# A helical minibinder against an Aneurinibacillus PilZ domain

The binder covers a surface of this Aneurinibacillus PilZ domain protein built from strand residues, two loop segments and a short stretch of helix. Hydrophobic side chains lie there among charged and polar ones. All structures and changes in binding described here are computed, not measured.

Target sequence: MQYKRQEGFRLAFPDGLAGTFRILRLEEKNVNSREGDALIHDISPKGAKFSTALDLPLYRGELEVSLHFTLYHEPFDIRGILKWQQEKMGRQVYGMTFLADSYRESELLSELKEYHKEHRQGDK

Starting binder, 93 residues: SAEELLRAFEREFERAAREAGTEAARERRRRAGRPPRALTPADEARLAAFFRFLGPTPEGIAAGIDPALFLFVPESSARVREVLLETLRELLQ

Structure prediction before any mutation:
Amino acid sequence: MQYKRQEGFRLAFPDGLAGTFRILRLEEKNVNSREGDALIHDISPKGAKFSTALDLPLYRGELEVSLHFTLYHEPFDIRGILKWQQEKMGRQVYGMTFLADSYRESELLSELKEYHKEHRQGDK
Amino acid sequence: SAEELLRAFEREFERAAREAGTEAARERRRRAGRPPRALTPADEARLAAFFRFLGPTPEGIAAGIDPALFLFVPESSARVREVLLETLRELLQ
């Protein structure tokens, strides 16, 4: 059976979800940077889009980061690889694909669905 | 130590600047259609911000100084060095 890759479930945050990120590795070099502020624009079970003021050097090669955020009660700290970069309004927007061994996908999906339910109906 | 980190900075910067000025590096930029451009205050701010973000460690210095970051005219190398060194000195206080 052939499907076009589906986006799957993706929760958007119109005003952004506050989080943080840290560079863990640039190519083969472990970096262990300071924490940077991240504004998360959307999260799916397998990735996220976030923005920051920092211009990260994706042109140098593979850049692994950790992304930290809380939807409800438990914080998530998920490792991933930055896949693309786009400048918008003086900020840098990054697409991130999560590393499967750094988090529990079913737990993330469950919290995303609960967050969506709590923030959708009744309040417009 | 602070002294060791400053010496590491000097070594890494000299290496990256030298490599960025090689004929091979200039040829790669020419083939990519990316001529050297002037350094702007916005470029200085971005370089300082990223370097500061990496932190004052041997790993941060090595990751922050790369020949590919020298996309500017050769005359800008002294200013790039000054911006990054001042950033490192601030972090070491």
């Amino acid at each position: 059976m052939q499907y076009k890759r589906q986006e799957g479930f993706r929760l958007a945050f119109p005003d952004g979800l506050a989080g943080t990120f840290r560079i863990l590795r640039l190519e083969e070099k472990n970096v262990n940077s300071r924490e940077g502020d991240a504004l998360i624009h959307d999260i799916s079970p397998k990735g996220a889009k976030f923005s920051t003021a920092l211009d990260l050097p994706l042109y140098r090669g593979e850049l692994e980061v950790s992304l930290h955020f809380t939807l409800y009660h438990e914080p998530f700290d998920i490792r991933g690889i930055l896949k693309w970069q786009q400048e918008k309004m003086g900020r840098q927007v990054y697409g991130m694909t999560f590393l499967a061994d750094s988090y529990r996908e079913s737990e993330l999906l469950s919290e995303l669905k609960e967050y969506h339910k709590e923030h959708r109906q009744g309040d417009k | 130590s602070a002294e060791e980190l400053l010496r590491a900075f000097e070594r890494e910067f000299e290496r990256a600047a030298r490599e960025a000025g090689t004929e091979a590096a200039r040829e790669r930029r020419r083939r990519a259609g990316r001529p050297p451009r002037a350094l702007t205050p916005a470029d200085e701010a971005r370089l300082a911000a990223f370097f500061r973000f990496l932190g004052p460690t041997p790993e941060g210095i090595a990751a922050g100084i790369d020949p590919a970051l020298f996309l500017f005219v050769p005359e800008s190398s002294a200013r790039v060095r000054e911006v990054l060194l001042e950033t490192l000195r601030e972090l070491l206080q």

On helix 3 of the binder, F50 rests against target I23, L56 and P57. Binder F53 lies among target F21, I23, S33 to G36 and L54, and shares a backbone hydrogen bond with target R34. On helix 4, binder A68 touches target Y59, while A63 hydrogen-bonds through its backbone to target R60 and D66 forms a salt bridge with it. Each design is compared with the parent sequence, meaning the best one found up to that point.

## Helix 4 and the surrounding scaffold

When P56->I + L69->Y is introduced, the predicted complex is much weaker. In the parent, binder loop residue P56 only grazes target R34, and L69 on helix 4 has no stable target contact. The new design cannot be placed reliably on the target. Losing a loop-stiffening proline or adding a bulky ring may disturb the binder's shape, but the two effects cannot be separated.

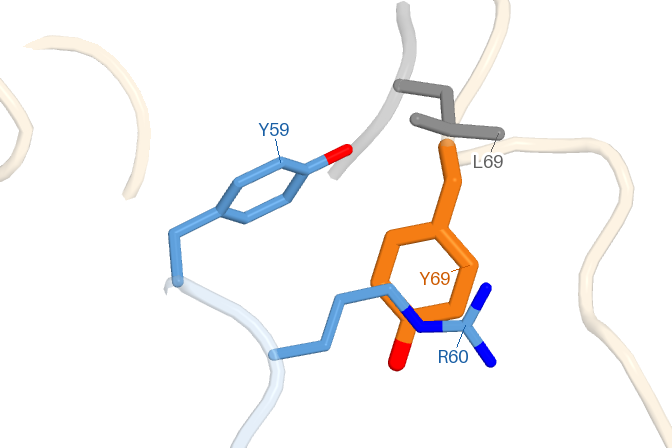
Binder L69->Y overlaid on the parent pose near target Y59 and R60, with the old side chain gray, the new one orange and target residues blue. Throughout, dashed lines are the polar contacts of just the one model drawn; the text counts only contacts that most of the models share.

With A17->L, predicted binding goes up. This position on binder helix 1 has no steady contact with the target as either alanine or leucine, so the interface does not explain the gain. Leucine suits helices and offers more hydrophobic surface, which may improve packing within the binder. The replacement is carried forward in the parent sequence.

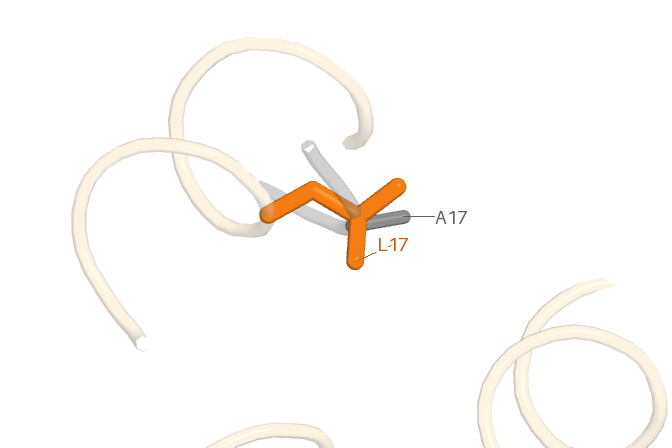
Binder A17->L, with no target residue near enough to draw.

The binder bearing P67->D is predicted to underperform the parent. Proline at this helix 4 position sits against target P57 and R60, whereas aspartate touches target V31 and the binder adopts a different pose. Trading a compact nonpolar ring for a charge plausibly removes packing that helps set the original orientation.

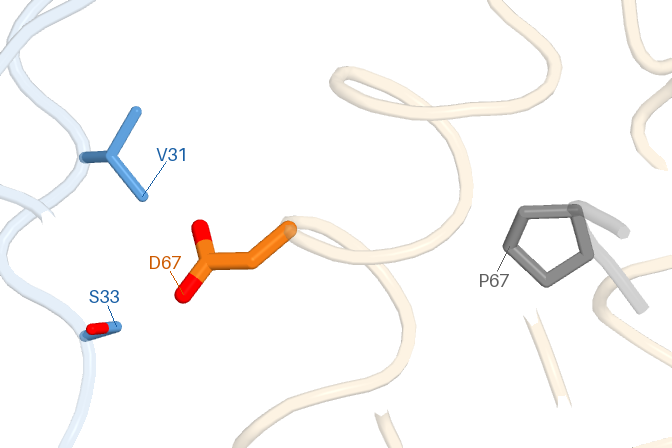
Binder P67->D near target V31 and S33, with the parent overlaid on the new pose.

When P67->D + S77->A is introduced, the modelled complex is weaker. The pose again shifts, and binder D67 meets target V31 instead of P57 and R60. Position 77, on binder helix 5, has no stable target contact before or after, and alanine there does not make up the loss.

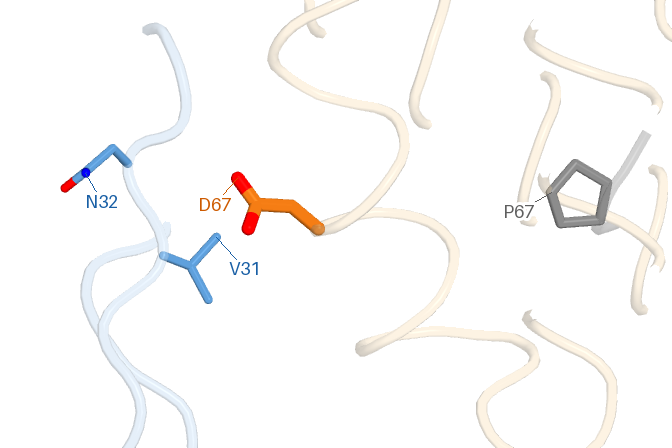
Binder P67->D near target V31 and N32, with the parent overlaid on the new pose.

With R52->Q + G64->L, computed binding drops sharply. On binder helix 3, R52 brushes target R34, and the glutamine makes a backbone hydrogen bond to it. On helix 4, G64 lightly touches target R60, a contact that leucine loses. These small shifts hardly explain so large a drop. Leucine may crowd a place that suits glycine, although neither replacement is tested alone.

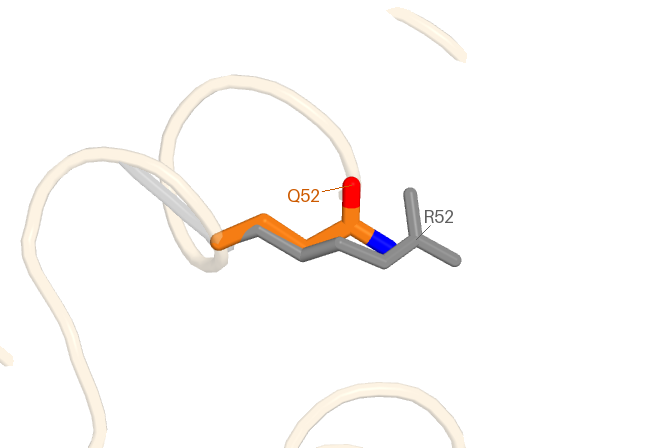
Binder R52->Q, with no target residue near enough to draw.

The binder bearing R15->Q + L54->E is predicted to fall far short of the parent. Binder R15, on helix 1, lies near the like charge of target K29, so neutral glutamine could relieve some repulsion. Binder L54, on helix 3, skims target I23 and V31 to S33, and glutamate would bring a charge to that partly hydrophobic spot. No dependable pose emerges to show which replacement matters.

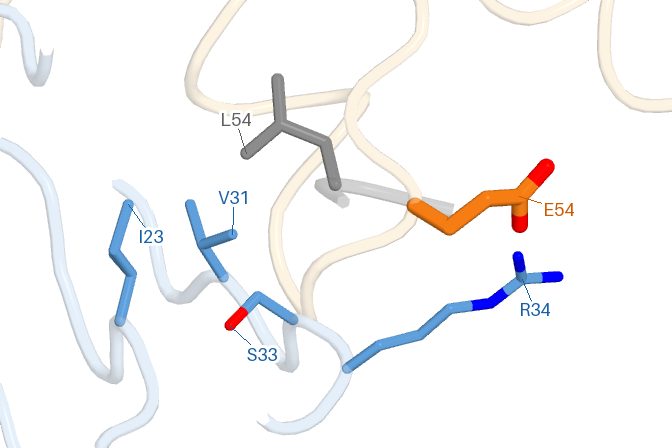
Binder L54->E overlaid on the parent pose near target I23, V31, S33 and R34.

When P67->D + A78->G is introduced, the predicted complex is tighter. Binder D67 now gives up the proline's packing against target P57 and R60 for a hydrogen bond to target Y59. Position 78, on binder helix 5, has no steady target contact in either form. Since the aspartate alone is unfavorable, its value depends on the glycine, which may let the helices settle so that D67 reaches the tyrosine. Glycine is not tested by itself. Both replacements join A17->L in the parent sequence.

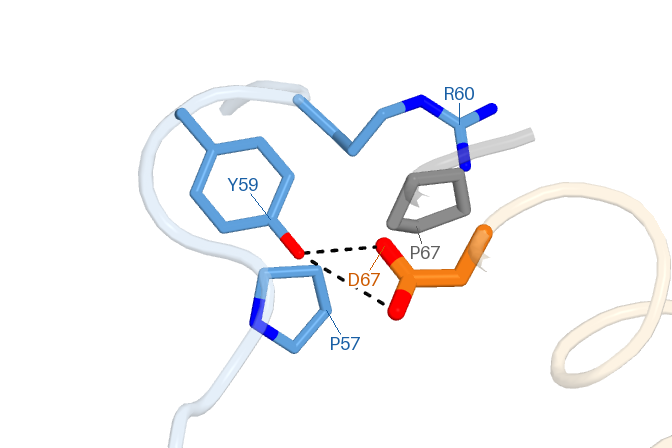
Binder P67->D beside target P57, Y59 and R60.

## The target's I23 patch and D55 to R60 stretch

With F53->Y + D66->Q, predicted binding falls steeply. Tyrosine keeps all the contacts of binder F53 and adds hydrogen bonds to target S33 and to the backbone of target I23 and R34. Binder position 66 stays in glancing contact with target K29 and R60 but loses its negative charge. Burying a hydroxyl may cost more than its bonds repay, or the charge may matter near those basic residues. Either way, extra hydrogen bonds do not guarantee a better design.

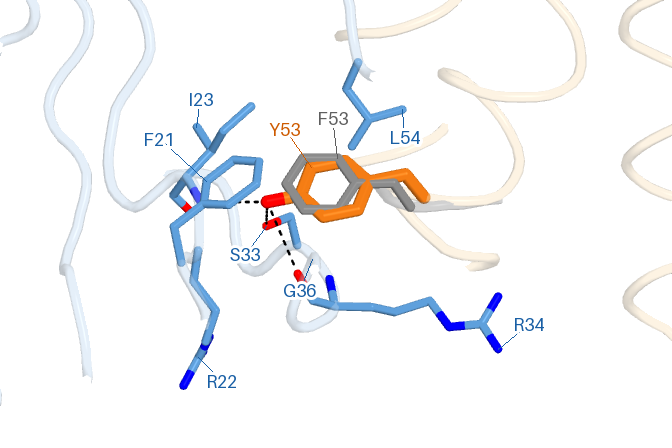
Binder F53->Y among target F21, R22, I23, S33, R34, G36 and L54.

The binder bearing R34->Y + E59->P is expected to bind less well than the parent. The binder's own R34, in a loop, forms a salt bridge with target D55 and leans on target Y59. Tyrosine keeps only the latter contact. On binder helix 4, E59 packs against target V31, while proline only brushes N30 and V31. Binder R46 gains a contact with target D55, apparently too little to offset these losses.

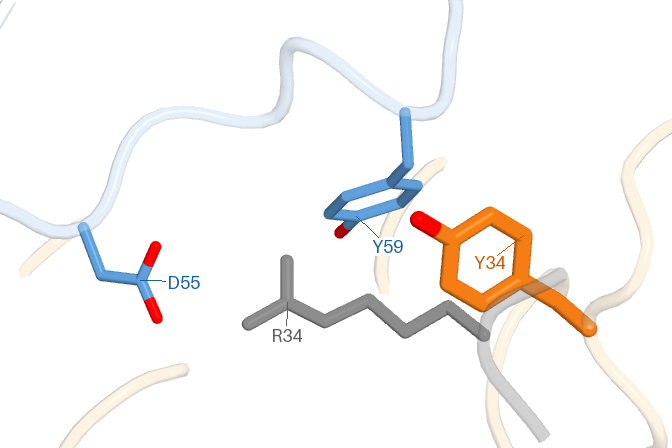
Binder R34->Y beside target D55 and Y59.

When F70->Y is introduced, the modelled complex is much weaker. Binder F70, on helix 4, rests against target Y59 and R60, and with tyrosine no reliable pose is found. The only chemical difference is a hydroxyl, which may be hard to accommodate in the parent's packing.

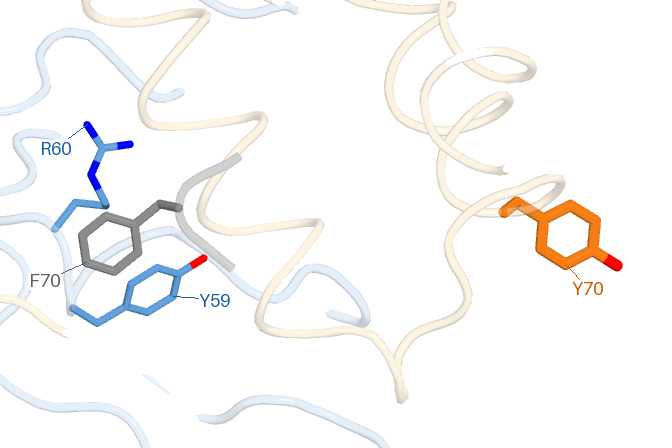
Binder F70->Y overlaid on the parent pose near target Y59 and R60.

With R34->N, computed binding goes down. Asparagine in the binder loop loses both the salt bridge to target D55 and the contact with target Y59. This single replacement supports a need for arginine's reach and positive charge, and agrees with the earlier tyrosine design.

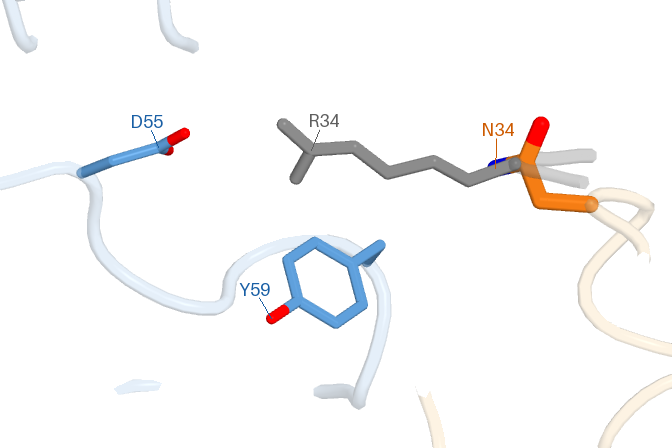
Binder R34->N near target D55 and Y59.

The binder bearing A49->L is predicted to do far worse than the parent. Binder A49, on helix 3, makes only slight contact with target L54, and the leucine design has no convincing pose. What looks like room for more hydrophobic packing may be too tight for a larger side chain.

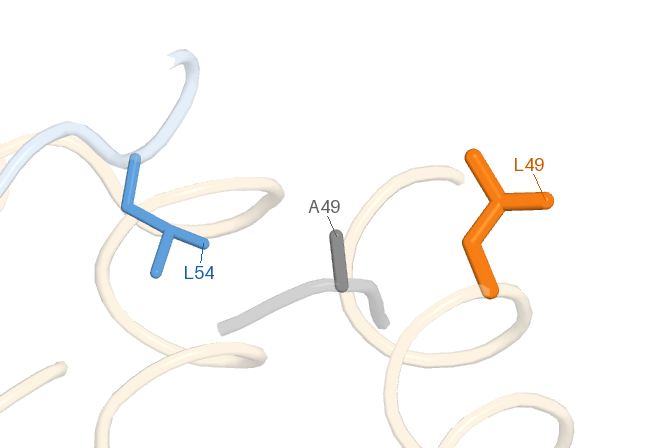
Binder A49->L overlaid on the parent pose near target L54.

When F70->M is introduced, the predicted complex is weaker. Methionine at this binder position holds no steady contact with the target, so the packing against target Y59 and R60 disappears. Hydrophobicity alone seems insufficient, and a flat, rigid ring probably fits these side chains better than a flexible chain does.

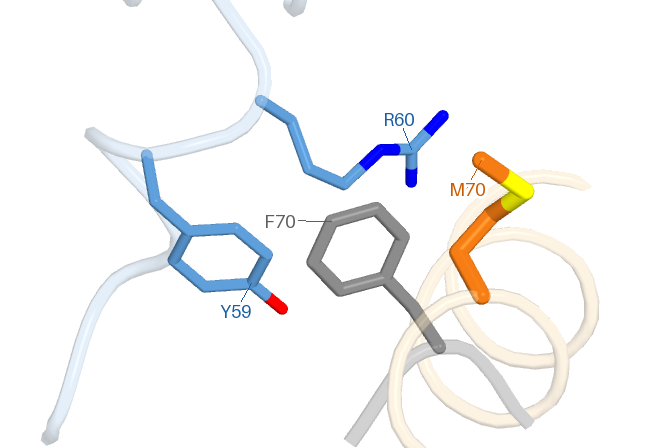
Binder F70->M near target Y59 and R60.

With F50->I, modelled binding declines. The binder's phenylalanine spans target I23, L56 and P57, whereas isoleucine packs only against target L54. The shorter, branched side chain probably cannot bridge the hydrophobic surface between strand and loop.

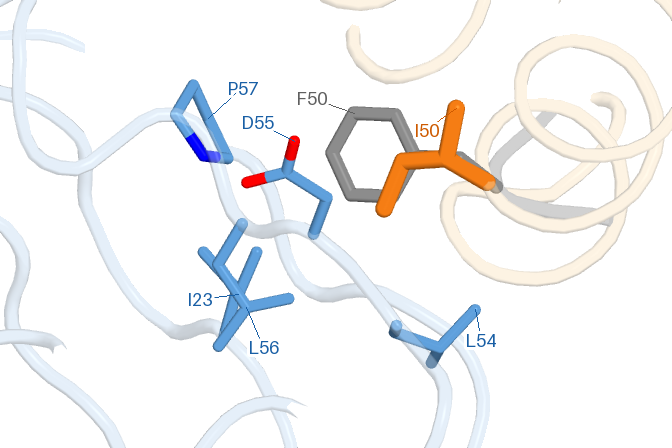
Binder F50->I among target I23, L54, D55, L56 and P57.

## Along the target's K29 to E35 loop and across to Y59

The binder bearing L91->F is predicted to trail the parent by a wide margin. Binder L91, on helix 5, only grazes target R34, and phenylalanine leaves the complex without a trustworthy pose. Such a marginal contact explains little, and the ring may instead disrupt the binder's own packing.

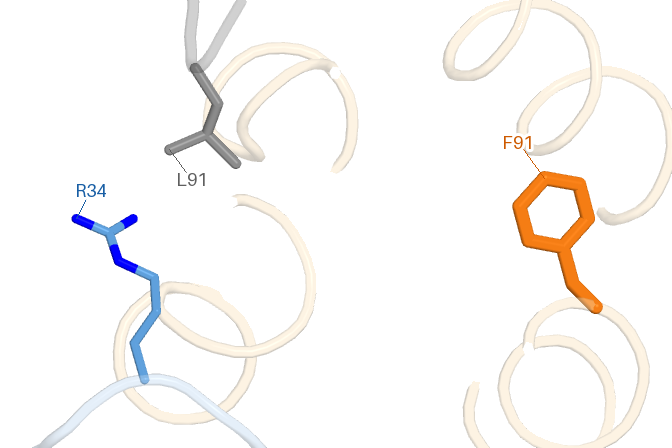
Binder L91->F overlaid on the parent pose near target R34.

When L54->T + F70->Y is introduced, the computed complex is weaker. Binder L54 skims target V31 to R34, while threonine settles against V31. Binder Y70 here keeps the packing against target Y59 and R60, and binder R15 comes close to the like charge of target K29. The loss is smaller than with F70->Y alone, so threonine may help accommodate the tyrosine, though the pair is not carried forward.

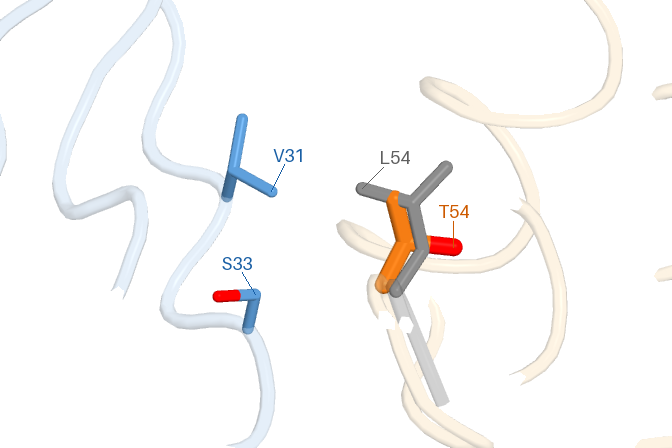
Binder L54->T near target V31 and S33.

With E59->I + D66->E, predicted binding stays about level. Binder I59 keeps the contact with target V31 and adds K29. Binder E66, longer than aspartate, turns light contacts into a salt bridge with target K29 and a backbone hydrogen bond to target R60. These exchanges bring no net gain, perhaps because exposed interactions compete with water. The parent sequence stays as it is.

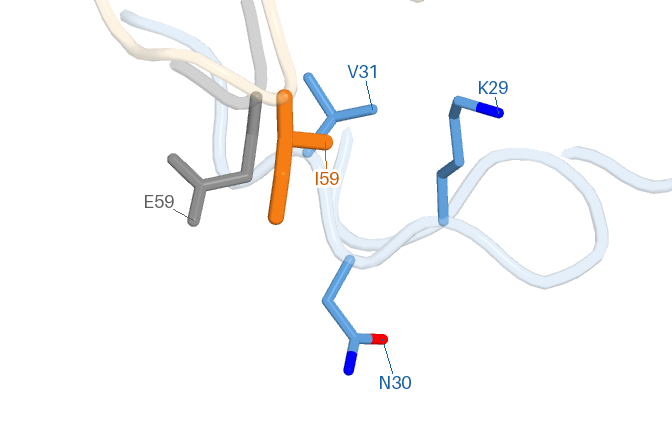
Binder E59->I beside target K29, N30 and V31.

The binder bearing F53->D is expected to bind far less well than the parent, and it has no reliable pose. Aspartate removes the binder ring that lies among target F21, I23, L54 and the S33 to G36 segment. It would also put a charge beside hydrophobic side chains, a likely further penalty.

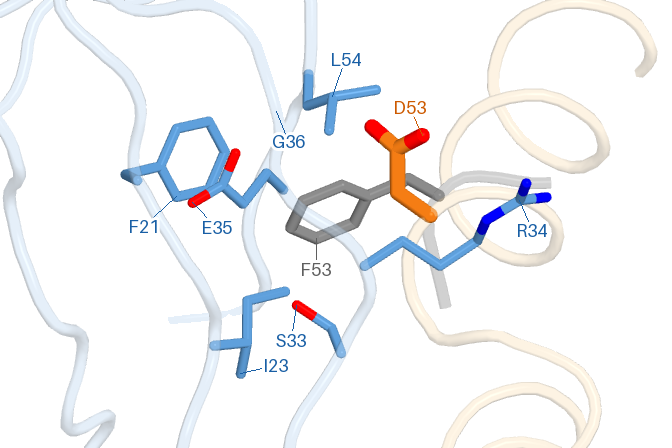
Binder F53->D overlaid on the parent pose among target F21, I23, S33, R34, E35, G36 and L54.

When D67->I is introduced, the predicted complex is much weaker. Isoleucine touches target P57, as the original binder proline does, but cannot make the hydrogen bond to target Y59. With G78 in the binder, that polar link seems worth more than nonpolar packing, although the branched side chain may also strain helix 4.

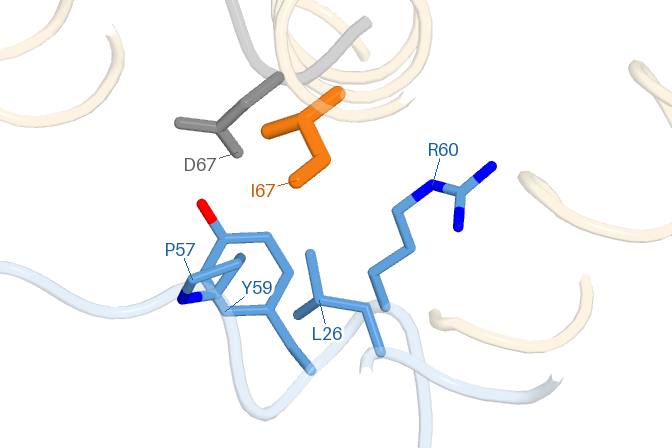
Binder D67->I near target L26, P57, Y59 and R60.

## The interface as a whole

The best design carries A17->L + P67->D + A78->G. It is predicted to bind far better than the starting binder, and its interface is modelled with confidence.

Final sequence: SAEELLRAFEREFERALREAGTEAARERRRRAGRPPRALTPADEARLAAFFRFLGPTPEGIAAGIDDALFLFVPESSGRVREVLLETLRELLQ

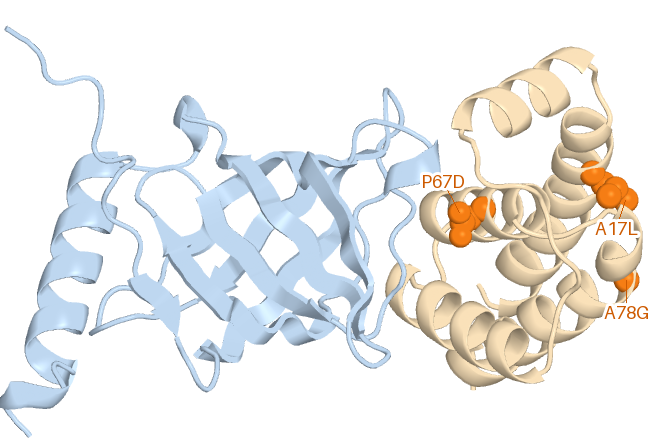
The final complex, with the target pale blue, the binder pale orange and side chains that differ from the start as orange spheres.

The predictions favor phenylalanines at binder positions 50 and 53 to cover the hydrophobic surface around target I23, with backbone hydrogen bonds from binder R52 and F53 to target R34. Around target Y59, they favor a third phenylalanine at binder 70, supported by L71, an arginine at binder 34 that reaches target D55, and a hydrogen-bonding aspartate at binder 67, provided G78 accompanies it. Binder E59 and A63 rest on target V31, and away from the interface leucine is preferred to alanine at binder 17.

The predictions disfavor shrinking the three phenylalanines or making them polar, removing the arginine at binder 34, and adding bulk at binder 49 or 91. Extra polar contacts at the rim bring no clear computed benefit, so the aromatic packing and the contacts with target D55 and Y59 are the features to preserve.